Engineer: This site on the target, a pyridoxamine 5'-phosphate oxidase N-terminal domain-containing protein from Actinomycetes, mixes greasy side chains with charges and backbone groups. How can a minibinder cover the first while satisfying the rest?

The target sequence is MTRPLERVLPDASGEYGARVRRRLARERVVWLSTVSDEGFPEPNPVWFHWDEDDGFTVYNDTGSRRVRNIRARPEVTLHFDGGEFGRDIVVFRGRAEVLVGVPPTLPGFLAKYGDDIDRIMGGPSAFRVGHPAVVRVRPVGVRGR

The 63-residue starting binder is MLSPEERLERYAKRVKSKEDVAALFLAFQDFEDFGGDAPDPAARRRRRRRFRAVFRRLERRLR

This is the structural model for those sequences.
């Protein structure tokens, strides 16, 4: 049985499905769009970890606007930059949740961003003190080409 | 616990390159663009202005 998120992604044997998986693995930034109380989309560029069991994981300041938006309106999109001509289109749709407590930082997130965290923020503990809120998005659809 | 403004100032002291500024901006973009969860429009505008001023200072320093 494939993992549930494996079935959400395009077929891995196809060019697009392979490209989506490469971008999930290699992209450092995804644009997370949340909806304000006024009904406007509010996109943010964010660091993320992708994993086929849990989906997207994002670490946030509890006082961020996107955390407030998600608590009220969990419907979100995530998308990658489409390049100079907008020809590489990968857009995810799903419901975001703010996880309970202060879950540990995922090893995969630290593998991806640990050097930046050490250099700029003084290490993983300092990073998490500033970013205790964990947002999880398990996509229900992917679109693009 | 430090405020987002205090954390930004603390991290800004570690910045050595334009790539560092970009990574730091990404971490605080929500506050610069939207004012975070500040309670009213005036508080949001004051917070946004404060964050922009820090990033302008960093960009000048790294010219």
């Amino acid at each position: 049985m494939t993992r549930p998120l494996e079935r959400v992604l395009p077929d891995a044997s196809g060019e697009y499905g392979a490209r989506v998986r490469r971008r999930l693995a290699r992209e450092r930034v995804v644009w997370l769009s949340t909806v304000s109380d006024e009904g406007f989309p509010e996109p943010n560029p964010v660091w993320f970890h992708w994993d086929e069991d849990d989906g997207f994981t994002v670490y946030n300041d509890t006082g961020s606007r996107r955390v407030r938006n998600i608590r009220a309106r969990p419907e979100v999109t995530l998308h990658f930059d489409g390049g100079e001509f907008g020809r590489d289109i990968v857009v995810f749709r799903g419901r975001a949740e703010v996880l309970v407590g202060v879950p540990p930082t995922l090893p995969g997130f630290l593998a991806k961003y640990g050097d930046d965290i050490d250099r700029i923020m003084g290490g993983p503990s300092a990073f998490r003190v500033g970013h205790p809120a964990v947002v999880r998005v398990r996509p229900v659809g992917v679109r693009g080409r | 616990m430090l405020s987002p403004e205090e954390r930004l100032e603390r991290y800004a002291k570690r910045v050595k390159s334009k790539e560092d500024v970009a990574a730091l901006f990404l971490a605080f973009q929500d506050f610069e663009d939207f004012g975070g969860d500040a309670p009213d429009p005036a508080a949001r505008r004051r917070r946004r202005r404060r964050f922009r001023a820090v990033f302008r200072r960093l960009e000048r320093r790294l010219r």

Analyst: Every structure and outcome here is computed, not measured. Replaced residues are always the binder's, and the partners they touch are the target's.

Engineer: Phe34, on the binder's second helix, rests against Glu42 and Arg65. What verdict would you give tyrosine in its place?

Analyst: Favourable; predicted binding goes up. The ring keeps both partners and adds a hydrogen bond to the Pro43 backbone, presumably through its hydroxyl. This becomes the running best.

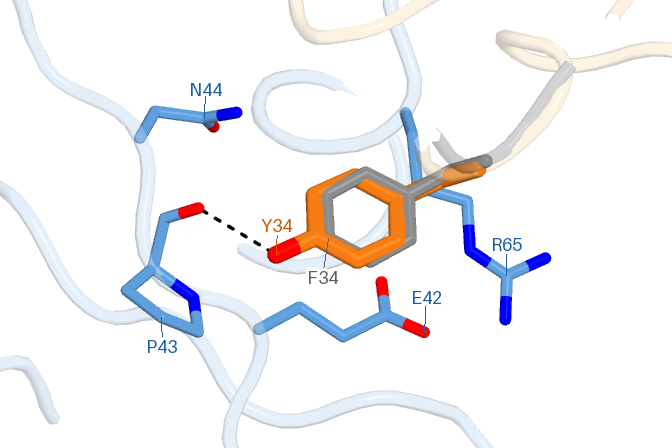
Tyrosine in place of Phe34 near Glu42, Pro43 and Arg65, with the old side chain gray, the new orange and target residues blue. Throughout, dashed lines are the polar contacts of just the one model drawn; some don't hold up in repeat predictions, and the text doesn't count them.

Engineer: Is a variant with arginine in place of Lys16 and glutamine in place of Ala27 a poorer binder? Lys16 has no lasting partner; Ala27 grazes Met121 and His131.

Analyst: No, it is predicted to bind better, and both carry forward. Gln27 lies against Trp47 and Met121 and hydrogen-bonds to His131. Arg16 finds no partner, so glutamine is the likelier contributor, though neither is isolated.

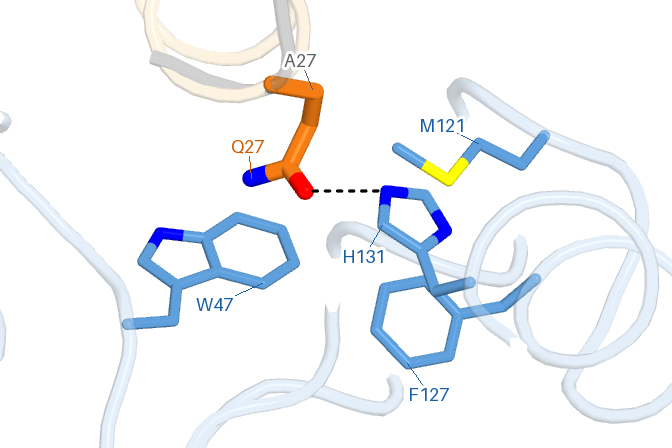
Glutamine in place of Ala27, with Trp47, Met121 and His131.

Engineer: Is isoleucine in place of Arg14, arginine in place of Leu26 and lysine in place of Arg44 a favourable change? Arg14 hydrogen-bonds to the backbone from Asp118 to Ile120, Leu26 covers Val29 and Pro45 through Trp47, and Arg44 sits near the like-charged Arg65.

Analyst: No, strongly unfavourable in prediction. No reliable binding arrangement emerges. Losing backbone bonds or putting charge on a greasy patch could each be responsible.

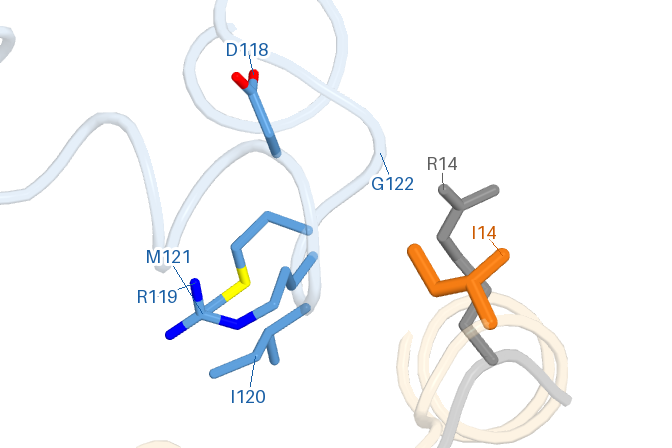
Isoleucine in place of Arg14, with target residues Asp118 to Gly122.

Engineer: Would leucine in place of Phe31, alanine in place of Gly36 and tyrosine in place of Arg44 outcompete the running best? Phe31 covers Asp61, Gly63 and Ser64; Gly36 skims that loop; Arg44 neighbours Arg65.

Analyst: No, it is expected to lose badly. Leu31 gives up Gly63, and the other two find no partners. Any relief from charge repulsion apparently fails to compensate.

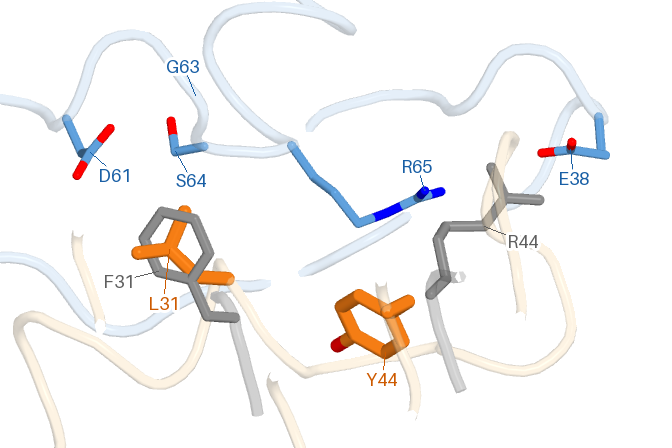
Leucine in place of Phe31 and tyrosine in place of Arg44, with Asp61, Gly63, Ser64 and Arg65.

Engineer: Leu26 covers the Trp47 patch, and Asp37 meets Gly63 and Arg68. Tell me plainly whether alanine in place of Leu26 with histidine in place of Asp37 helps or harms.

Analyst: It harms predicted binding greatly. Ala26 hardly reaches Pro45 and Trp47. His37 keeps the backbone bond to Gly63 but removes a negative charge beside Arg68. Either loss may matter.

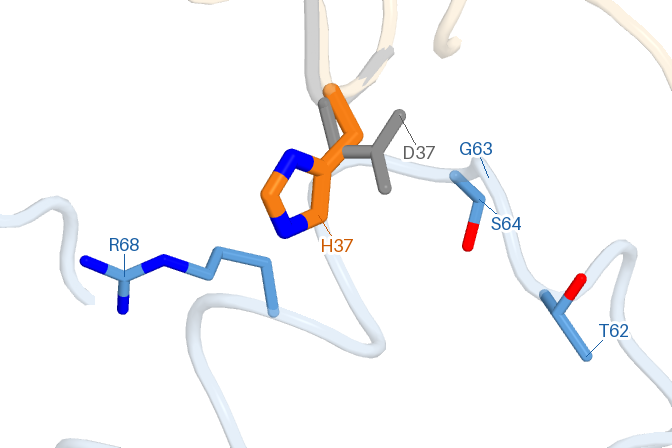
Histidine in place of Asp37, with Gly63 and Arg68.

Engineer: Gln27 touches Trp47, Met121 and His131. With serine in its place, does the binder hold on more tightly?

Analyst: Seemingly not; its modelled grip loosens. Serine still bonds to His131 but no longer reaches the other two, suggesting that glutamine's length matters too.

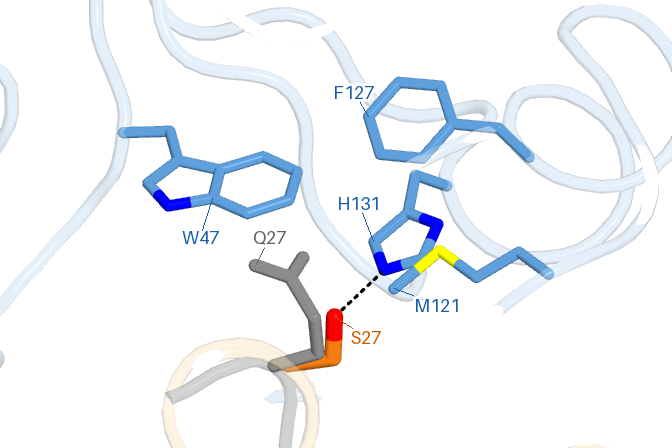
Serine in place of Gln27, with Trp47, Met121 and His131.

Engineer: Leu24 leans on Ile120. What is your verdict on tyrosine in its place?

Analyst: Unfavourable; predicted binding drops sharply. Tyr24 makes no lasting contact, and the binder's Asp20 ends up near the target's like-charged Asp116. The larger ring probably fits poorly.

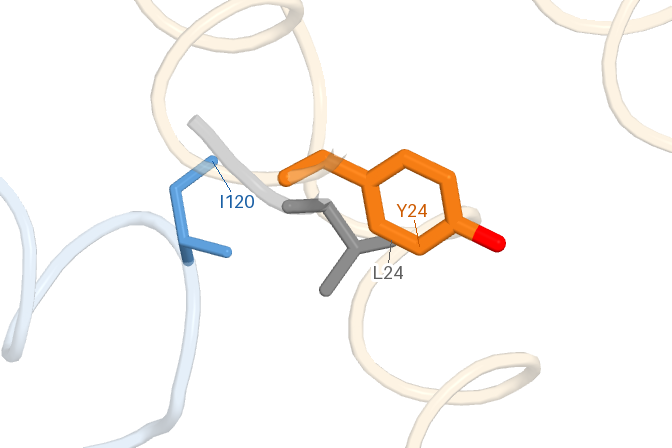
Tyrosine in place of Leu24, with Ile120.

Engineer: Do leucine in place of Gln29 and glutamate in place of Phe31 make a poorer binder? Gln29 bonds to Pro43 and Asn44 and touches Pro45; Phe31 covers the Asp61 loop.

Analyst: Yes, poorer by prediction. Leu29 retains only Pro45, while Glu31 brings negative charge beside Asp61, a plausible source of repulsion.

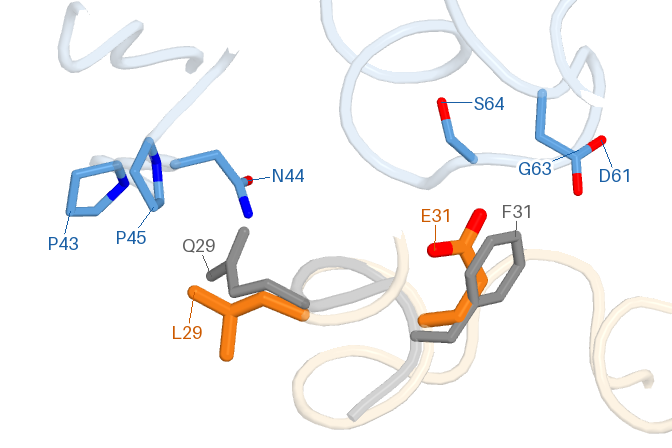
Leucine in place of Gln29 and glutamate in place of Phe31, with Asn44, Pro45 and Asp61.

Engineer: Could you say whether proline in place of Phe31, phenylalanine in place of Tyr34 and glutamate in place of Asp37 is favourable? The originals touch Asp61, Pro43 and Gly63 respectively, among others.

Analyst: No, it is predicted to be very unfavourable. Pro31 and Glu37 lose contact, Phe34 moves to Asp61, and the binder's Glu32 pairs with Arg65. Proline may distort the helix, shifting the pose.

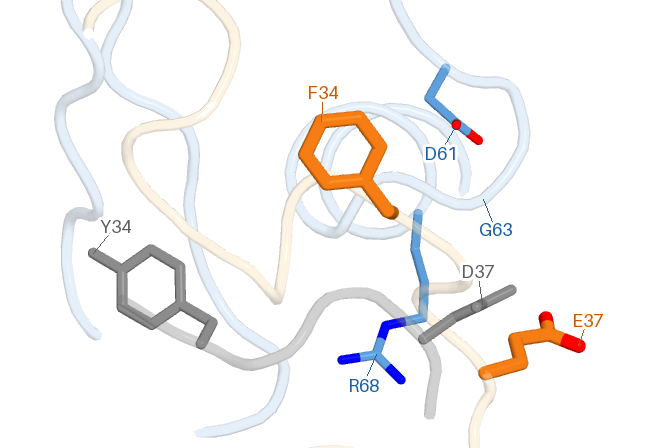
Phenylalanine in place of Tyr34 and glutamate in place of Asp37 near Asp61, Gly63 and Arg68, with the old binder laid onto the new pose.

Engineer: On the binder's first helix, Arg7 forms a salt bridge with Asp61, and Arg14 bonds to the backbone around Arg119. Would threonine in place of Arg7 with tyrosine in place of Arg14 outcompete the running best?

Analyst: No, it would lose heavily in prediction. The binder finds no dependable placement, perhaps because both polar anchors of that helix disappear together.

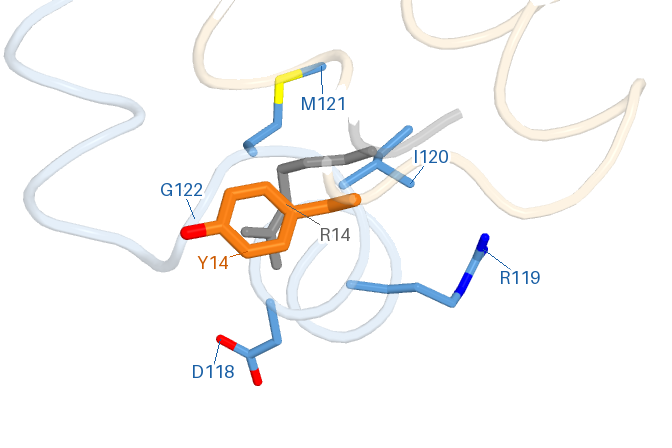
Tyrosine in place of Arg14, with target residues Asp118 to Gly122.

Engineer: Arg7 touches Gly130 as well as Asp61. Does tyrosine in its place help or harm?

Analyst: It harms predicted binding. Tyr7 lies against Val129 and Gly130 and bonds to the Val129 backbone, but that apparently cannot repay the lost salt bridge.

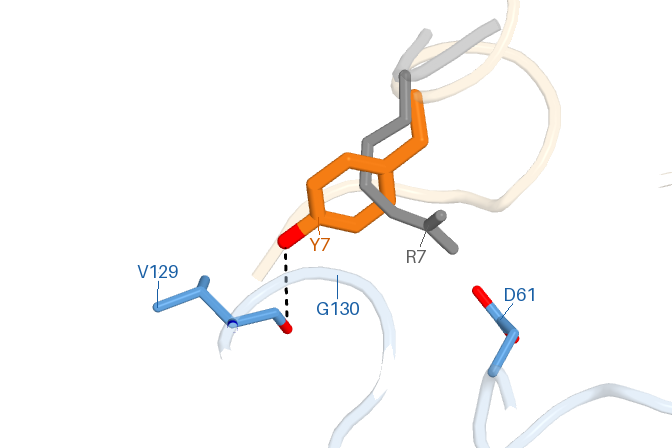
Tyrosine in place of Arg7, with Asp61, Val129 and Gly130.

Engineer: Does the grip tighten with alanine in place of both Met1 and Leu26, and tyrosine in place of Gln27? Met1 brushes Val129; the others share Trp47.

Analyst: Seemingly not; the modelled grip loosens greatly. Ala1 touches nothing, and Ala26 loses Val29 and Pro45. Tyr27 adds Phe127 but lacks the His131 hydrogen bond, so wider coverage may not offset those losses.

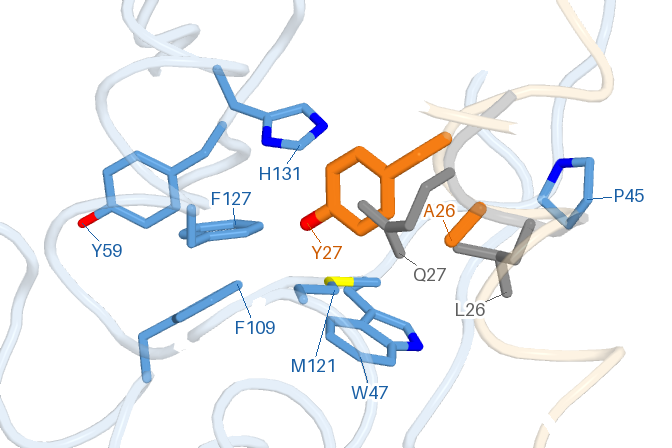
Tyrosine in place of Gln27 and alanine in place of Leu26, with Pro45, Trp47, Phe127 and His131.

Engineer: What verdict would you give phenylalanine in place of Gln27 with glutamate in place of Asp30? Gln27 bonds to His131; Asp30 bonds to Asn44 and the backbone of Arg65 and Arg66, and pairs with Arg66's charge.

Analyst: Unfavourable; predicted binding falls steeply. Phe27 reaches Phe127 but cannot bond to His131. Glu30 keeps the arginine interactions, trading the Asn44 bond for Ser64. Both bulkier residues might displace the helix.

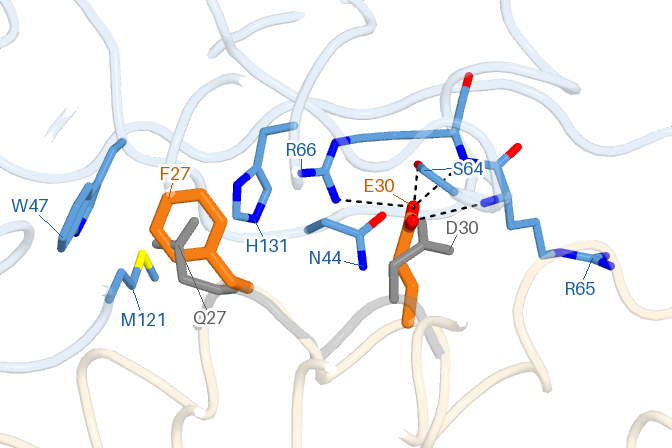
Glutamate in place of Asp30 and phenylalanine in place of Gln27, with Asn44, Arg65, Arg66 and His131.

Engineer: Is the binder poorer with leucine in place of Arg7, Asp61's partner, and serine in place of Ala23, which grazes Trp47 and Ile120?

Analyst: Yes, much poorer in prediction. Leu7 loses the target while Ser23 grazes the same residues, pointing again toward the missing salt bridge.

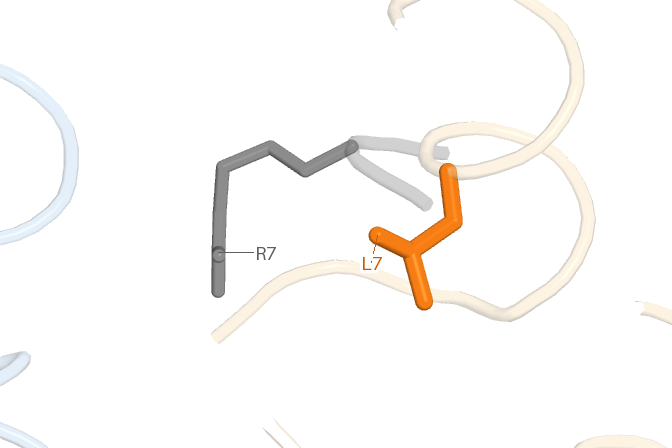
Leucine in place of Arg7, with the old binder laid onto the new pose and no target residue close enough to draw.

Engineer: Is tryptophan in place of Tyr11, proline in place of Asp20 and tyrosine in place of Phe31 favourable? Tyr11 meets Met121 and Ala126, Asp20 pairs with Arg119, and Phe31 covers the Asp61 loop.

Analyst: No, the prediction is strongly unfavourable. No trustworthy complex emerges, so contacts cannot apportion blame, though proline necessarily removes a salt bridge.

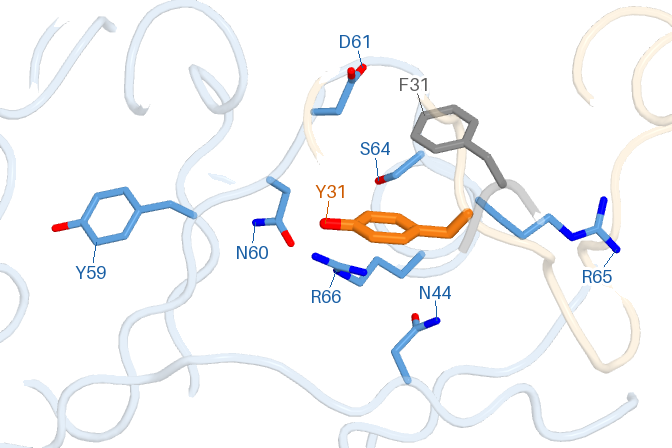
Tyrosine in place of Phe31 near Asp61, Ser64 and Arg65, with the variant laid onto the earlier pose.

Engineer: Would phenylalanine in place of Arg14 and alanine in place of Gly36 outcompete the running best? Arg14 bonds to the backbone around Arg119; Gly36 skims Gly63 to Arg65.

Analyst: No, it is expected to lose by far. Phe14 keeps only Ile120, and Ala36 has no partner. The ring cannot donate arginine's hydrogen bonds, which probably contributes.

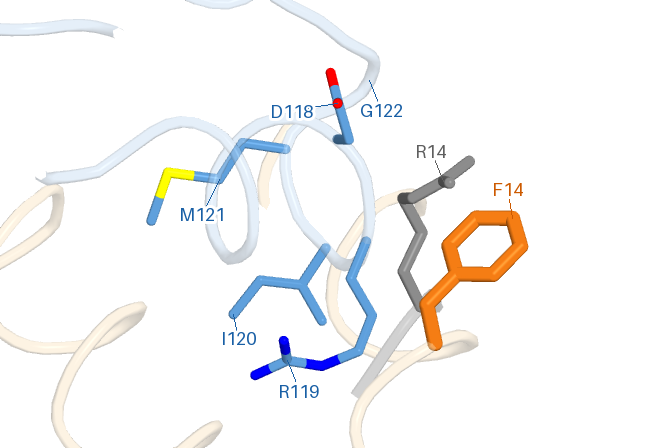
Phenylalanine in place of Arg14, with target residues Asp118 to Gly122.

Engineer: Tell me whether methionine in place of Ala23, aspartate in place of Gln27 and serine in place of Tyr34 helps or harms. Ala23 grazes Trp47, Gln27 spans Trp47, Met121 and His131, and Tyr34 touches Glu42, Pro43 and Arg65.

Analyst: It harms predicted binding severely. Met23 reaches Trp47 and Asp116, but Asp27 keeps only His131 and Ser34 only Arg65. The shortened side chains likely surrender too much.

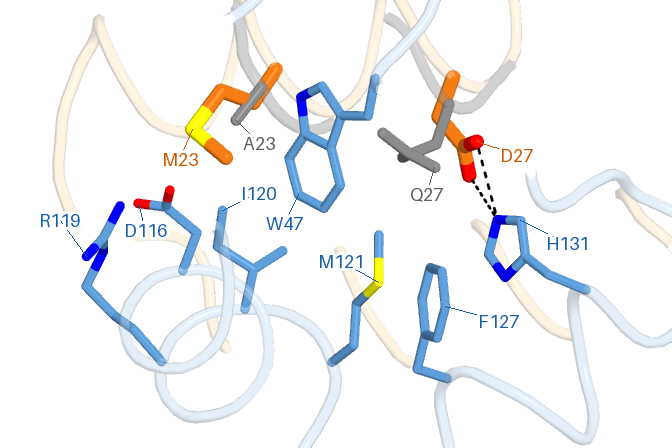
Aspartate in place of Gln27 and methionine in place of Ala23, with Trp47, Asp116 and His131.

Engineer: Does the binder hold more tightly with isoleucine in place of Leu26, serine in place of Gln29 and alanine in place of Glu32? Leu26 covers Val29 and Pro45 through Trp47, Gln29 bonds to Pro43 and Asn44, and Glu32 has no lasting partner.

Analyst: Seemingly yes; predicted binding improves, and all three are kept. Ile26 covers Pro45 through Trp47, Ser29 touches only Pro45, and Ala32 touches nothing. These reduced contacts don't explain the gain.

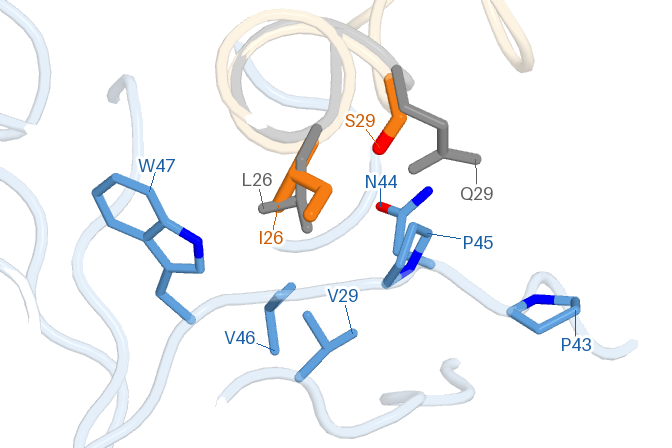
Isoleucine in place of Leu26 and serine in place of Gln29, with Asn44, Pro45, Val46 and Trp47.

Engineer: Which design is best overall?

Analyst: That one, predicted to bind far better than the start, with a confidently modelled interface. It carries Arg16, Ile26, Gln27, Ser29, Ala32 and Tyr34.

Its sequence is MLSPEERLERYAKRVRSKEDVAALFIQFSDFADYGGDAPDPAARRRRRRRFRAVFRRLERRLR

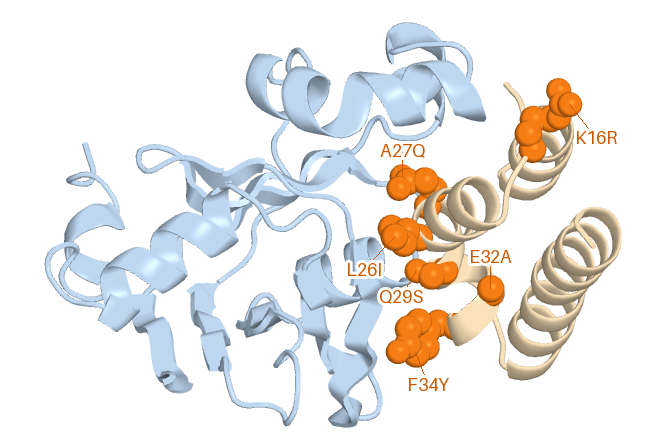
The final complex, with the target pale blue, the binder pale orange and changed side chains as orange spheres.

Engineer: So what does this target want?

Analyst: The predictions favor branched hydrophobic side chains at binder positions 24 and 26, against Ile120 and the Trp47 patch, with Phe31 over the Asp61 loop. They favor polar groups with the right reach: Arg7 to Asp61, Arg14 to the backbone around Arg119, Gln27 to His131 and Tyr34 to Pro43. The binder's Asp20, Asp30 and Asp37 remain beside target arginines, while Gln29's hydrogen bonds appear dispensable.

They disfavor removing Arg7's charge, tyrosine at 24 and serine at 27. Less certainly, since these come in combinations, they argue against losing Arg14, alanine at 26, rings at 27, negative charge beside the target's Asp61 and proline in the second helix.